Designing a nanobody against a flavodoxin domain

A histidine on a target helix, ringed by side chains of the starting nanobody, was the most distinctive residue of this site. The target was a flavodoxin domain-containing protein from Lactococcus lactis, possibly one domain of it. All structures were predicted, and every binding outcome was computed from their interfaces rather than measured.

Target sequence: MRTLIAYAGKTGNTAKCARKLAIHLNQVTLVDLNAEVVNPKDFDAVIVASPVYSHKFERSVGSFLKKYQEILQTKPFAAFVTMVEYDSFTKVIKKEIAEPLRKKAVAIANFGGEVNNSTPFN

Starting nanobody: EVQLVESGGGLVQAGGSLRLSCAASGSLSNAAAVGWYRQAPGKQRVVVASIIGRGLINYSNSVKGRFTISRDNAKNTVYLQMNSLKPEDTAVYYCWLLGFNGPVYWGQGTQVTVSS

Folding the sequences together gives this model.
């Protein structure tokens, strides 16, 4: 199974979490959406990872999700965010990921920012 | 803190089967990923099988079709069913868990030995 991890941010927490996840998987392609273009059609499963600032995904991740919404609905999908405003998590996810994709996702979670409070999985 | 304890290893003849279990002290439903590594004598640890979230399953090419990873959230247990075992499968098998806050937890490992 060929898995895409599409993320944004070269040196931030999101990139570190994406790399950590990748080393635990086989046949993974890591793509920084700020640096490269990728078509999810070429993969069997897709994971996106984004920081959240001002209640939005990083622009390249948001654009990727909008552009490939139909293809992504045909594949196993997961989304991970790094955000510090934990109380806003559900609102941001509902805003940034369309309902059909959100409902089929195998995971949607906050890897945690720098700070403290509960993740949805506490 | 999550503690992981592997069991089910042992000595088996080639062509045989074993089922490994990994009991977690915390809830598996809160893990970003769970899986198995193995380390053969003199080799580096390699990924065997992984589950992301509820069910994105990933296998190494060397075990695909012979091994099956599964999880039972009610028992907080991850399994590795190993069929058609070969001498090359001889290794210490480690369970691991990636938490959503980023920590990785490891078990102590269980020895699997496949005799020809």
């Amino acid at each position: 199974m060929r898995t895409l991890i599409a993320y944004a941010g070269k040196t931030g927490n999101t990139a570190k979490c994406a790399r950590k996840l990748a080393i635990h998987l086989n046949q993974v392609t890591l793509v920084d959406l700020n640096a490269e273009v990728v078509n999810p059609k070429d993969f069997d499963a897709v994971i996106v990872a984004s920081p959240v600032y001002s209640h939005k995904f990083e622009r390249s991740v948001g654009s990727f999700l909008k552009k490939y919404q139909e293809i992504l609905q045909t594949k196993p999908f997961a989304a991970f965010v790094t955000m510090v405003e934990y109380d806003s998590f559900t609102k941001v996810i509902k805003k940034e990921i369309a309902e059909p994709l959100r409902k089929k996702a195998v995971a949607i979670a906050n890897f945690g920012g720098e700070v403290n409070n509960s993740t949805p999985f506490n | 803190e999550v503690q992981l304890v592997e069991s089910g290893g042992g000595l088996v003849q080639a062509g045989g089967s074993l089922r490994l279990s990994c009991a977690a002290s915390g809830s598996l439903s809160n893990a970003a990923a769970v899986g198995w590594y193995r380390q053969a004598p003199g080799k580096q640890r390699v990924v065997v099988a992984s589950i992301i979230g509820r069910g994105l399953i990933n296998y190494s090419n060397s075990v695909k079709g012979r091994f099956t990873i599964s999880r039972d959230n009610a028992k907080n247990t991850v399994y590795l069913q190993m069929n058609s075992l070969k001498p090359e499968d001889t290794a210490v098998y480690y369970c691991w868990l990636l938490g959503f806050n980023g920590p990785v937890y490891w078990g102590q490992g269980t020895q699997v030995t496949v005799s020809s």

Numbering runs sequentially along each chain, not by an antibody scheme. The histidine, target H24, lay against the binder's framework residues Y37, V47, W96 and W106. The binder's CDR2 loop reached target L25, N26 and V106, while CDR3 met target K20, L21 and F80. Each step altered the best design so far, called the reference, and was compared with it. Substitutions always refer to the binder.

Step 1. S50M, in CDR2, made the design much less likely to bind, by the model. The serine had hydrogen-bonded to the backbone of target H24, and the variant had no reliable pose. Methionine lacks the hydroxyl and is considerably longer, so crowding was a plausible cause.

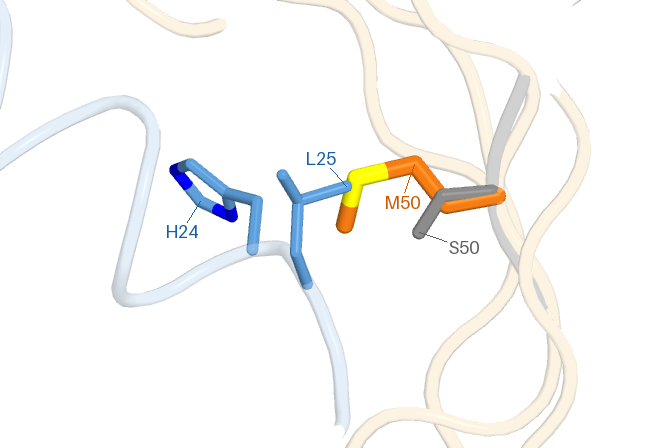
S50M, laid onto the earlier pose, beside target H24 and L25, with the old side chain gray, the new one orange and target residues blue. In every panel, a dashed line is a polar contact in that particular model; only those that persist from model to model count as bonds in the text.

Step 2. With V104E, in CDR3, the modelled interaction got stronger. Valine had only grazed target H24, whereas glutamate hydrogen-bonded to it. A longer side chain ending in an acceptor probably suited the histidine ring, and this outweighed the loss of packing between binder V47 and target N26. The variant became the reference.

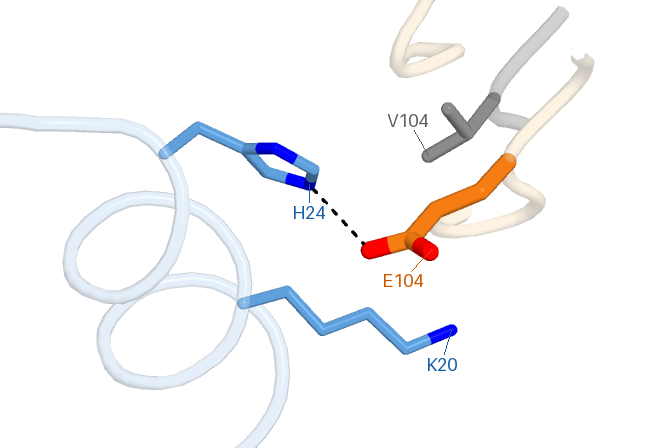
V104E with target K20 and H24.

Step 3. I52F and R54W in CDR2, together with L98F and F100L in CDR3, left the modelled interaction far weaker. Binder I52, L98 and F100 had between them covered target L21, L25, F80 and A109, and R54 had paired its backbone with target V106. The variant could not be placed with confidence. The new aromatic rings may have overfilled the interface, but no single substitution could be blamed.

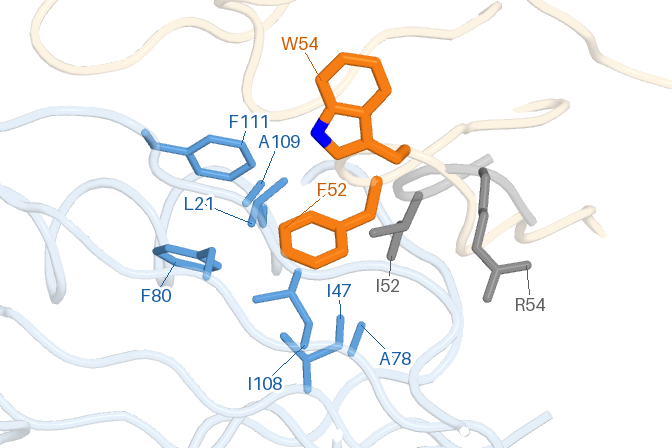
I52F and R54W among target residues including L21, I47, F80 and F111.

Step 4. L56F, in CDR2, weakened the modelled interaction. Leucine had rested on target A45, I47, P76 and V106; phenylalanine kept those partners and added T3 and A78. The contacts alone did not explain the decline, though a rigid ring may have fitted this hydrophobic patch less comfortably. Touching more of the target was no guarantee of improvement.

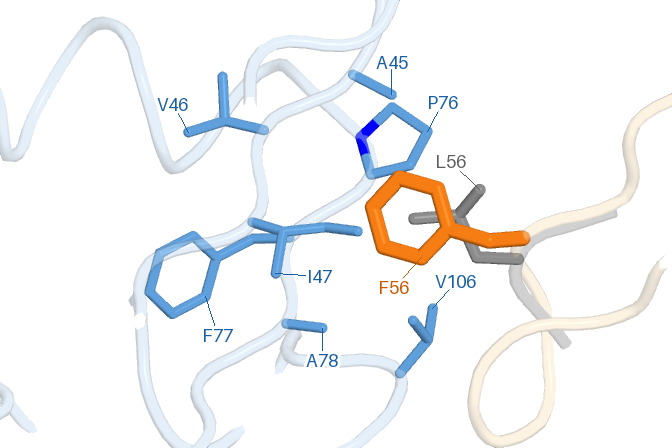
L56F with target A45, I47, P76, A78 and V106.

Step 5. N30S, in CDR1, left the modelled interaction about the same. Asparagine had no persistent target contact, and serine merely brushed target F121, as might be expected at the rim of an interface. The reference was kept.

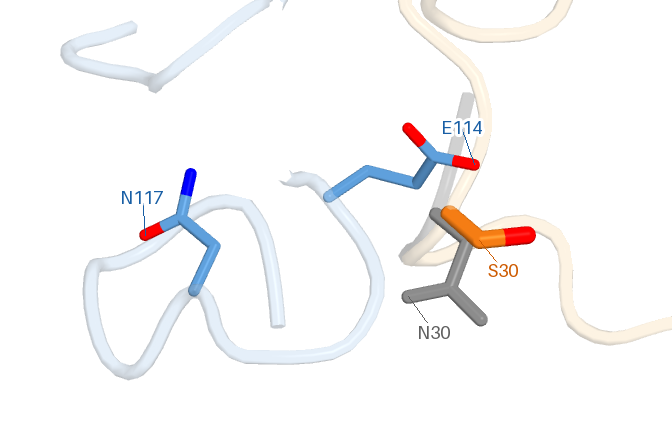
N30S near target E114 and N117.

Step 6. After I52Q and I57L, both in CDR2, the design was far less likely to bind, by the model, and no dependable pose emerged. Binder I52 had sat against target L21, L25 and F80, while I57 had hardly reached target M1. Placing a polar amide among hydrophobic side chains was the likelier problem, although the substitutions were not separated.

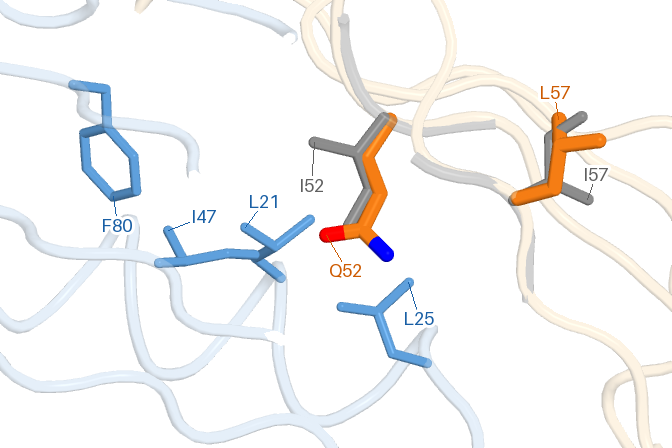
I52Q and I57L with target L21, L25, I47 and F80.

Step 7. The CDR2 pair R54K and L56Y gave a weaker modelled interaction, with no trustworthy pose. In principle, lysine could have preserved both arginine's charge and its backbone pairing with target V106. Tyrosine brought a ring and a hydroxyl to the leucine's patch around target A45, I47 and P76. That echoed step 4, but a cost from R54K could not be excluded.

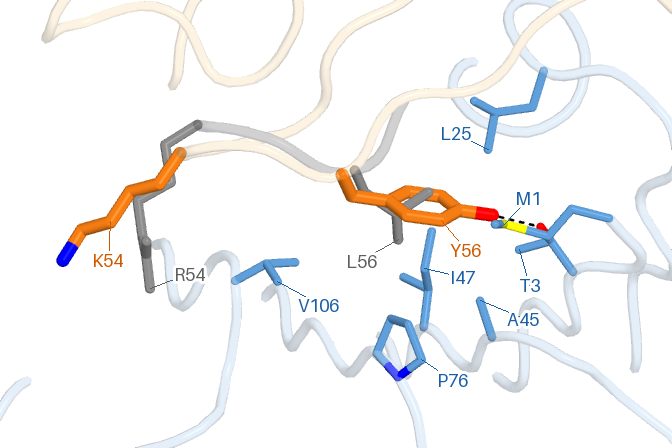
R54K and L56Y with target residues including A45, I47, P76 and V106.

Step 8. N30S and A33P in CDR1, with N101S and G102F in CDR3, made the modelled interaction much stronger. Binder A33 had scarcely touched target L21, but proline packed against both L21 and F111. Position 101 exchanged a hydrogen bond to the target G113 backbone for a backbone pairing with F111. Phenylalanine at 102 gave up glycine's backbone bond to target K20 and lay against C17, K20 and F111. Binder S30 made no lasting contact, and S50 lost its bond to target H24. Closer engagement of F111 may have driven the gain, with the credit belonging to the group. All four substitutions entered the reference.

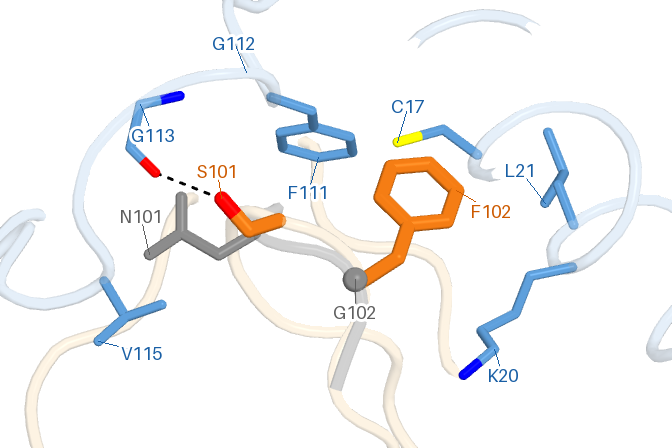
G102F and N101S with target residues including C17, K20, L21 and F111.

Step 9. I52R, in CDR2, made binding much less likely, by the model. Isoleucine had packed against target L25 and F80, and the arginine variant found no convincing pose. Burying a charge there was probably costly. Taken with the variants carrying phenylalanine and glutamine, this suggested that position 52 needed a side chain both nonpolar and modest in size.

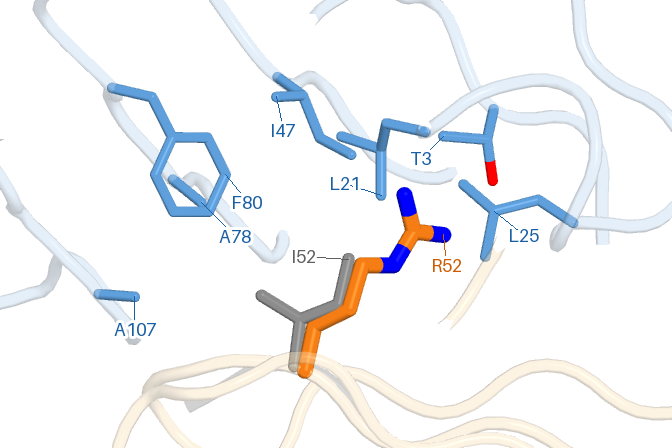
I52R, laid onto the earlier pose, among target residues including L21, L25, I47 and F80.

Step 10. The modelled interaction got far weaker when R54F (CDR2) was combined with W96Q, F102E and E104D (CDR3). Binder R54 had bonded to the backbone of target A105 and V106, W96 and E104 had held target H24, and F102 had covered target C17, K20 and F111. No pose was reliable, and with so many contacts disturbed at once, the cause remained unresolved.

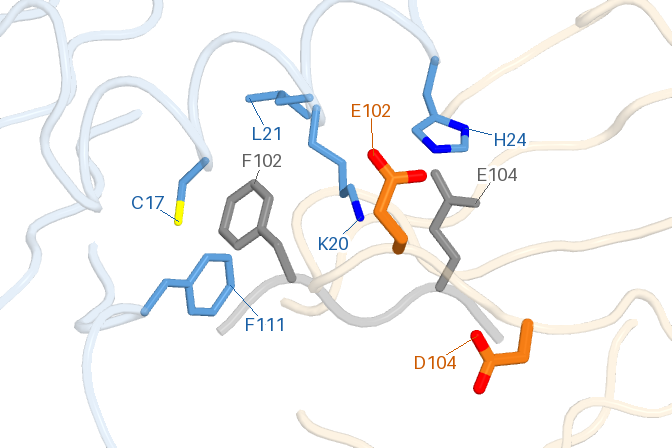
F102E and E104D, laid onto the earlier pose, with target C17, K20, L21, H24 and F111.

Step 11. S27A, in CDR1, made no appreciable difference to the modelled interaction. Serine had skimmed target N117 and S118, and alanine had no consistent contact, so the hydroxyl apparently contributed little. The substitution was not carried forward.

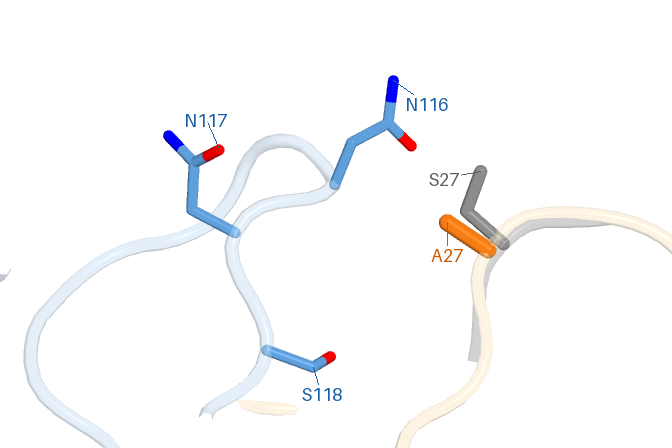
S27A near target N116, N117 and S118.

Step 12. Combining P33S (CDR1), G53S and L56F (CDR2) and F100Y (CDR3) left the design much less likely to bind, by the model, and its placement uncertain. Serine replaced the proline that had packed on target L21 and F111, and position 53 acquired a side chain close to target V106 and A107. Binder F100 had lain along target F111 and G113 to V115. L56F had already been unfavorable alone, but the others may have added to the loss.

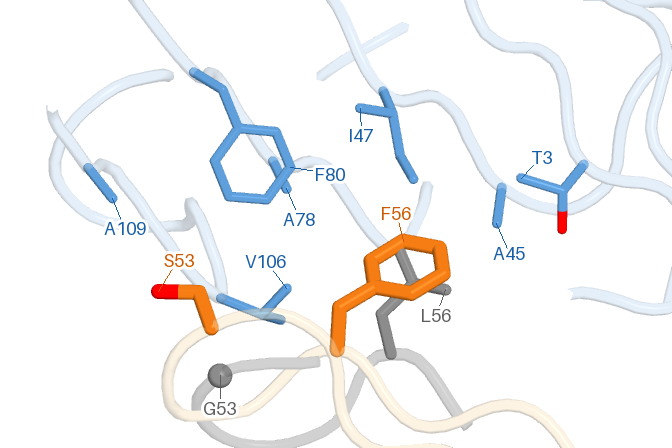
L56F and G53S with target residues including A45, I47, F80 and V106.

Step 13. With S29A in CDR1 and F100Y in CDR3, the modelled interaction was essentially unchanged. Position 29 went from grazing target N117 to packing on V115. Tyrosine kept phenylalanine's contacts with target F111, G113, E114 and V115, so this loop seemed to have room for a hydroxyl. F100Y was therefore unlikely to explain step 12 by itself. The reference stood.

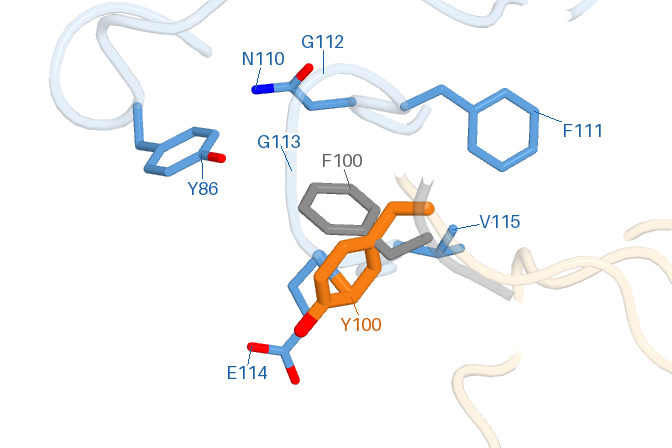
F100Y beside target residues including F111, G113, E114 and V115.

Step 14. F102G, a reversion in CDR3, left the design about as likely to bind, by the model. The ring's packing on target C17, K20 and F111 gave way to the earlier backbone bond to K20. Binder F100 gained contact with target F80, while S101 lost its pairing with F111. The loop seemed to have two comparable arrangements, so the gain in step 8 did not appear to depend on this ring. The reference retained F102.

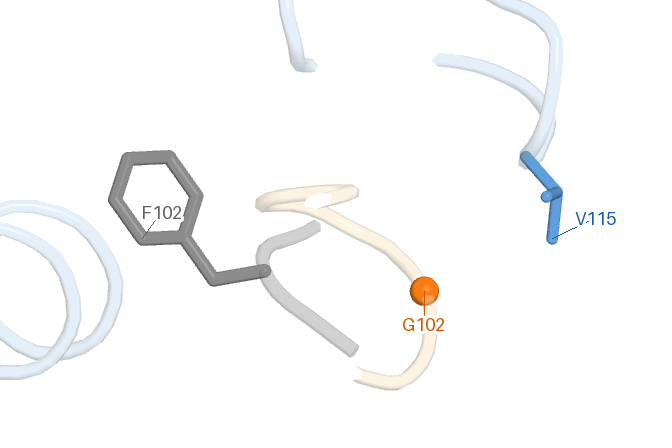
F102G near target V115, with the old binder laid onto the new pose.

Step 15. A31M (CDR1), G53W and N58Y (CDR2) and E104N (CDR3) together produced a far weaker modelled interaction and no credible pose. Binder A31 and G53 had lightly touched the target around A107, where large replacements may not have fitted. Binder N58 and E104 had hydrogen-bonded to target N26 and H24, respectively, and those bonds were also at risk. Individual effects could not be distinguished.

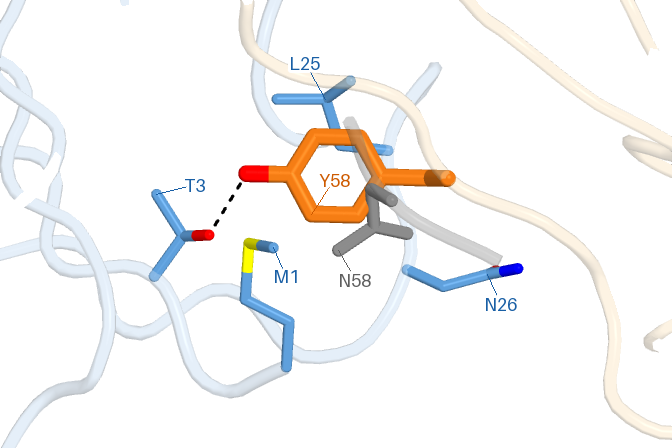
N58Y with target M1, T3, L25 and N26.

Step 16. N58W, in CDR2, made the design less likely to bind, by the model. Asparagine had packed on target L25 and N26 and hydrogen-bonded to both the backbone and side chain of N26. Tryptophan extended the packing to target M1 and T3 but lost those bonds, and binder L56 slipped away from target A45. A compact amide appeared to suit this spot better than a broad ring.

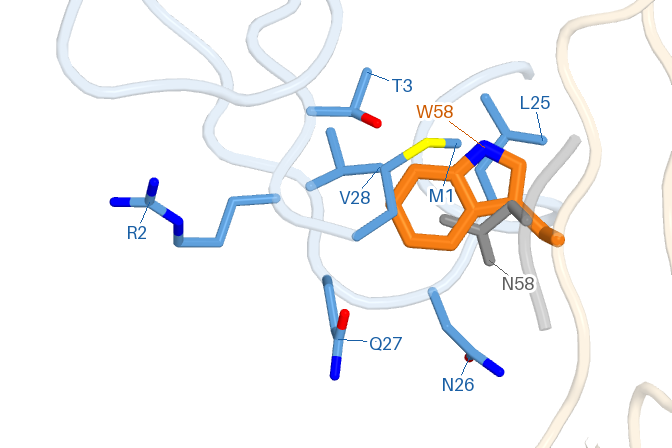
N58W with target residues including M1, T3, L25 and N26.

Step 17. G99E and P103A, both in CDR3, strengthened the modelled interaction. Neither original residue had held a steady contact. Glutamate reached target N117 and hydrogen-bonded to the backbone of S118, while alanine just brushed target K20. Binder F102 also gained target F80, although Y37 let go of H24. The glutamate's reach was the more visible explanation, but removing proline may have let the loop settle differently. Both substitutions joined the reference.

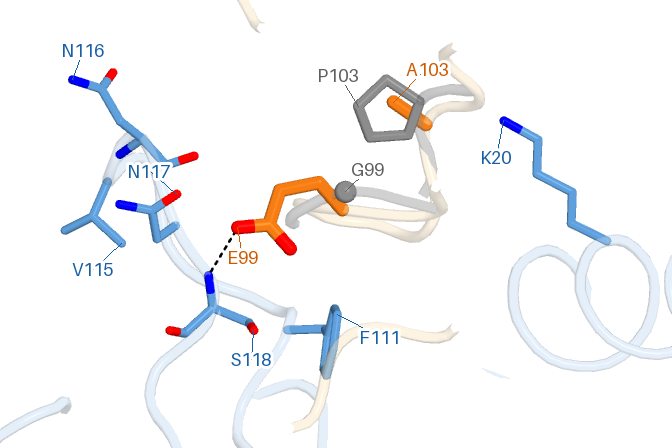
G99E and P103A with target residues including K20, N117 and S118.

Step 18. Under S50N (CDR2) and S101Y (CDR3), the modelled interaction got weaker. Asparagine turned a faint contact into a hydrogen bond to the target H24 backbone and packing on L25. Tyrosine kept the backbone pairing with target F111 and added G112 and G113. Elsewhere, binder Y37 regained H24, but V47, N58 and F102 lost packing on target H24, L25 and F80, respectively. The larger residues may have shifted the fit, though the contacts gave no clear explanation.

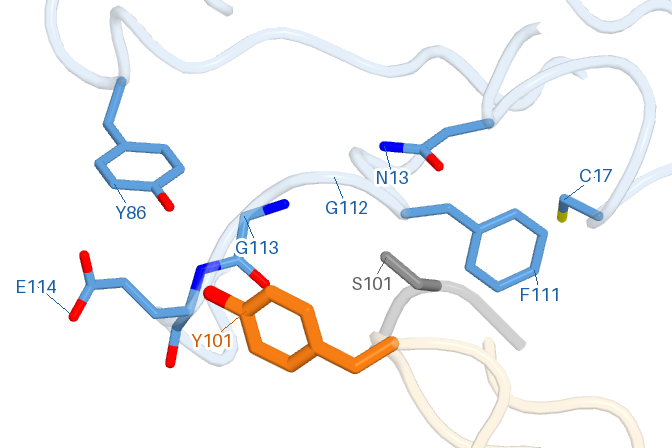
S101Y with target residues including F111, G112 and G113.

Step 19. N58H in CDR2 and E99D in CDR3 made binding far less likely, by the model. Histidine preserved the bond to the target N26 backbone and added one to T3. Aspartate, a carbon shorter than glutamate, lost hold of target N117 and S118. Binder S101 also lost its pairing with target F111, and F102 left F80. Insufficient reach at 99 was a reasonable inference, but the histidine may have shared responsibility.

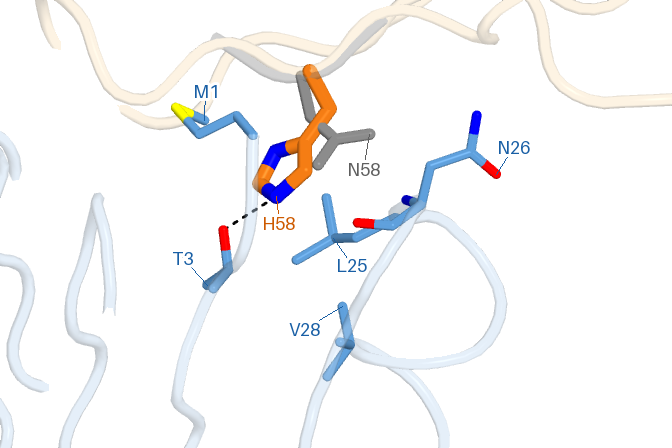
N58H with target M1, T3, L25, N26 and V28.

The best design overall came from step 17 and carried N30S, A33P, G99E, N101S, G102F, P103A and V104E. Its interface was confidently predicted, and its modelled interaction was much stronger than that of the start.

Final nanobody: EVQLVESGGGLVQAGGSLRLSCAASGSLSSAAPVGWYRQAPGKQRVVVASIIGRGLINYSNSVKGRFTISRDNAKNTVYLQMNSLKPEDTAVYYCWLLEFSFAEYWGQGTQVTVSS

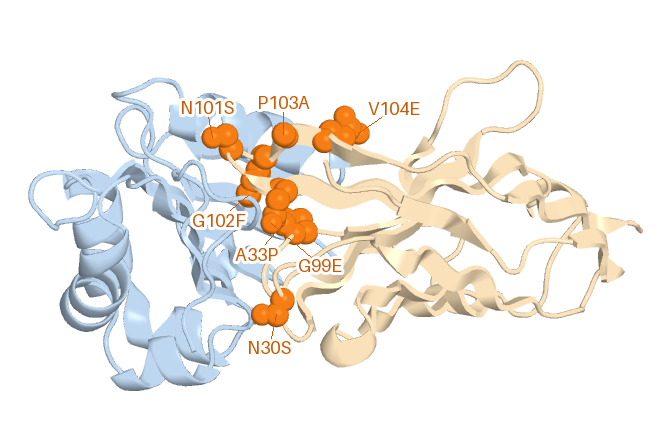
The final complex, with the target pale blue, the binder pale orange and side chains that differ from the start as orange spheres.

For this target, the predictions favored a hydrophobic center bordered by well-placed hydrogen bonds. Binder P33, I52, L98 and F102 covered the surface around target L21, F80 and F111, although glycine served about as well at 102. Leucine at 56 suited the patch of target A45, I47, P76 and V106, and position 100 accepted phenylalanine or tyrosine. Target H24 was held by packing from binder V47, W96 and L98 and by a glutamate at 104. The other favored polar residues were arginine at 54 for the target backbone around A105 and V106, asparagine at 58 for N26, glutamate at 99 for N117 and S118, and serine at 101, whose backbone paired with F111.

The predictions disfavored charge at binder position 52, and probably polarity or extra bulk there too. They also argued against enlarging S50, putting rings at 56 or 58, and shortening the glutamates, though the evidence on the glutamates came only from combined substitutions. Small changes at 27, 29 and 30 mattered little. Above all, they favored side chains of the appropriate size and reach over those that simply touched more of the target.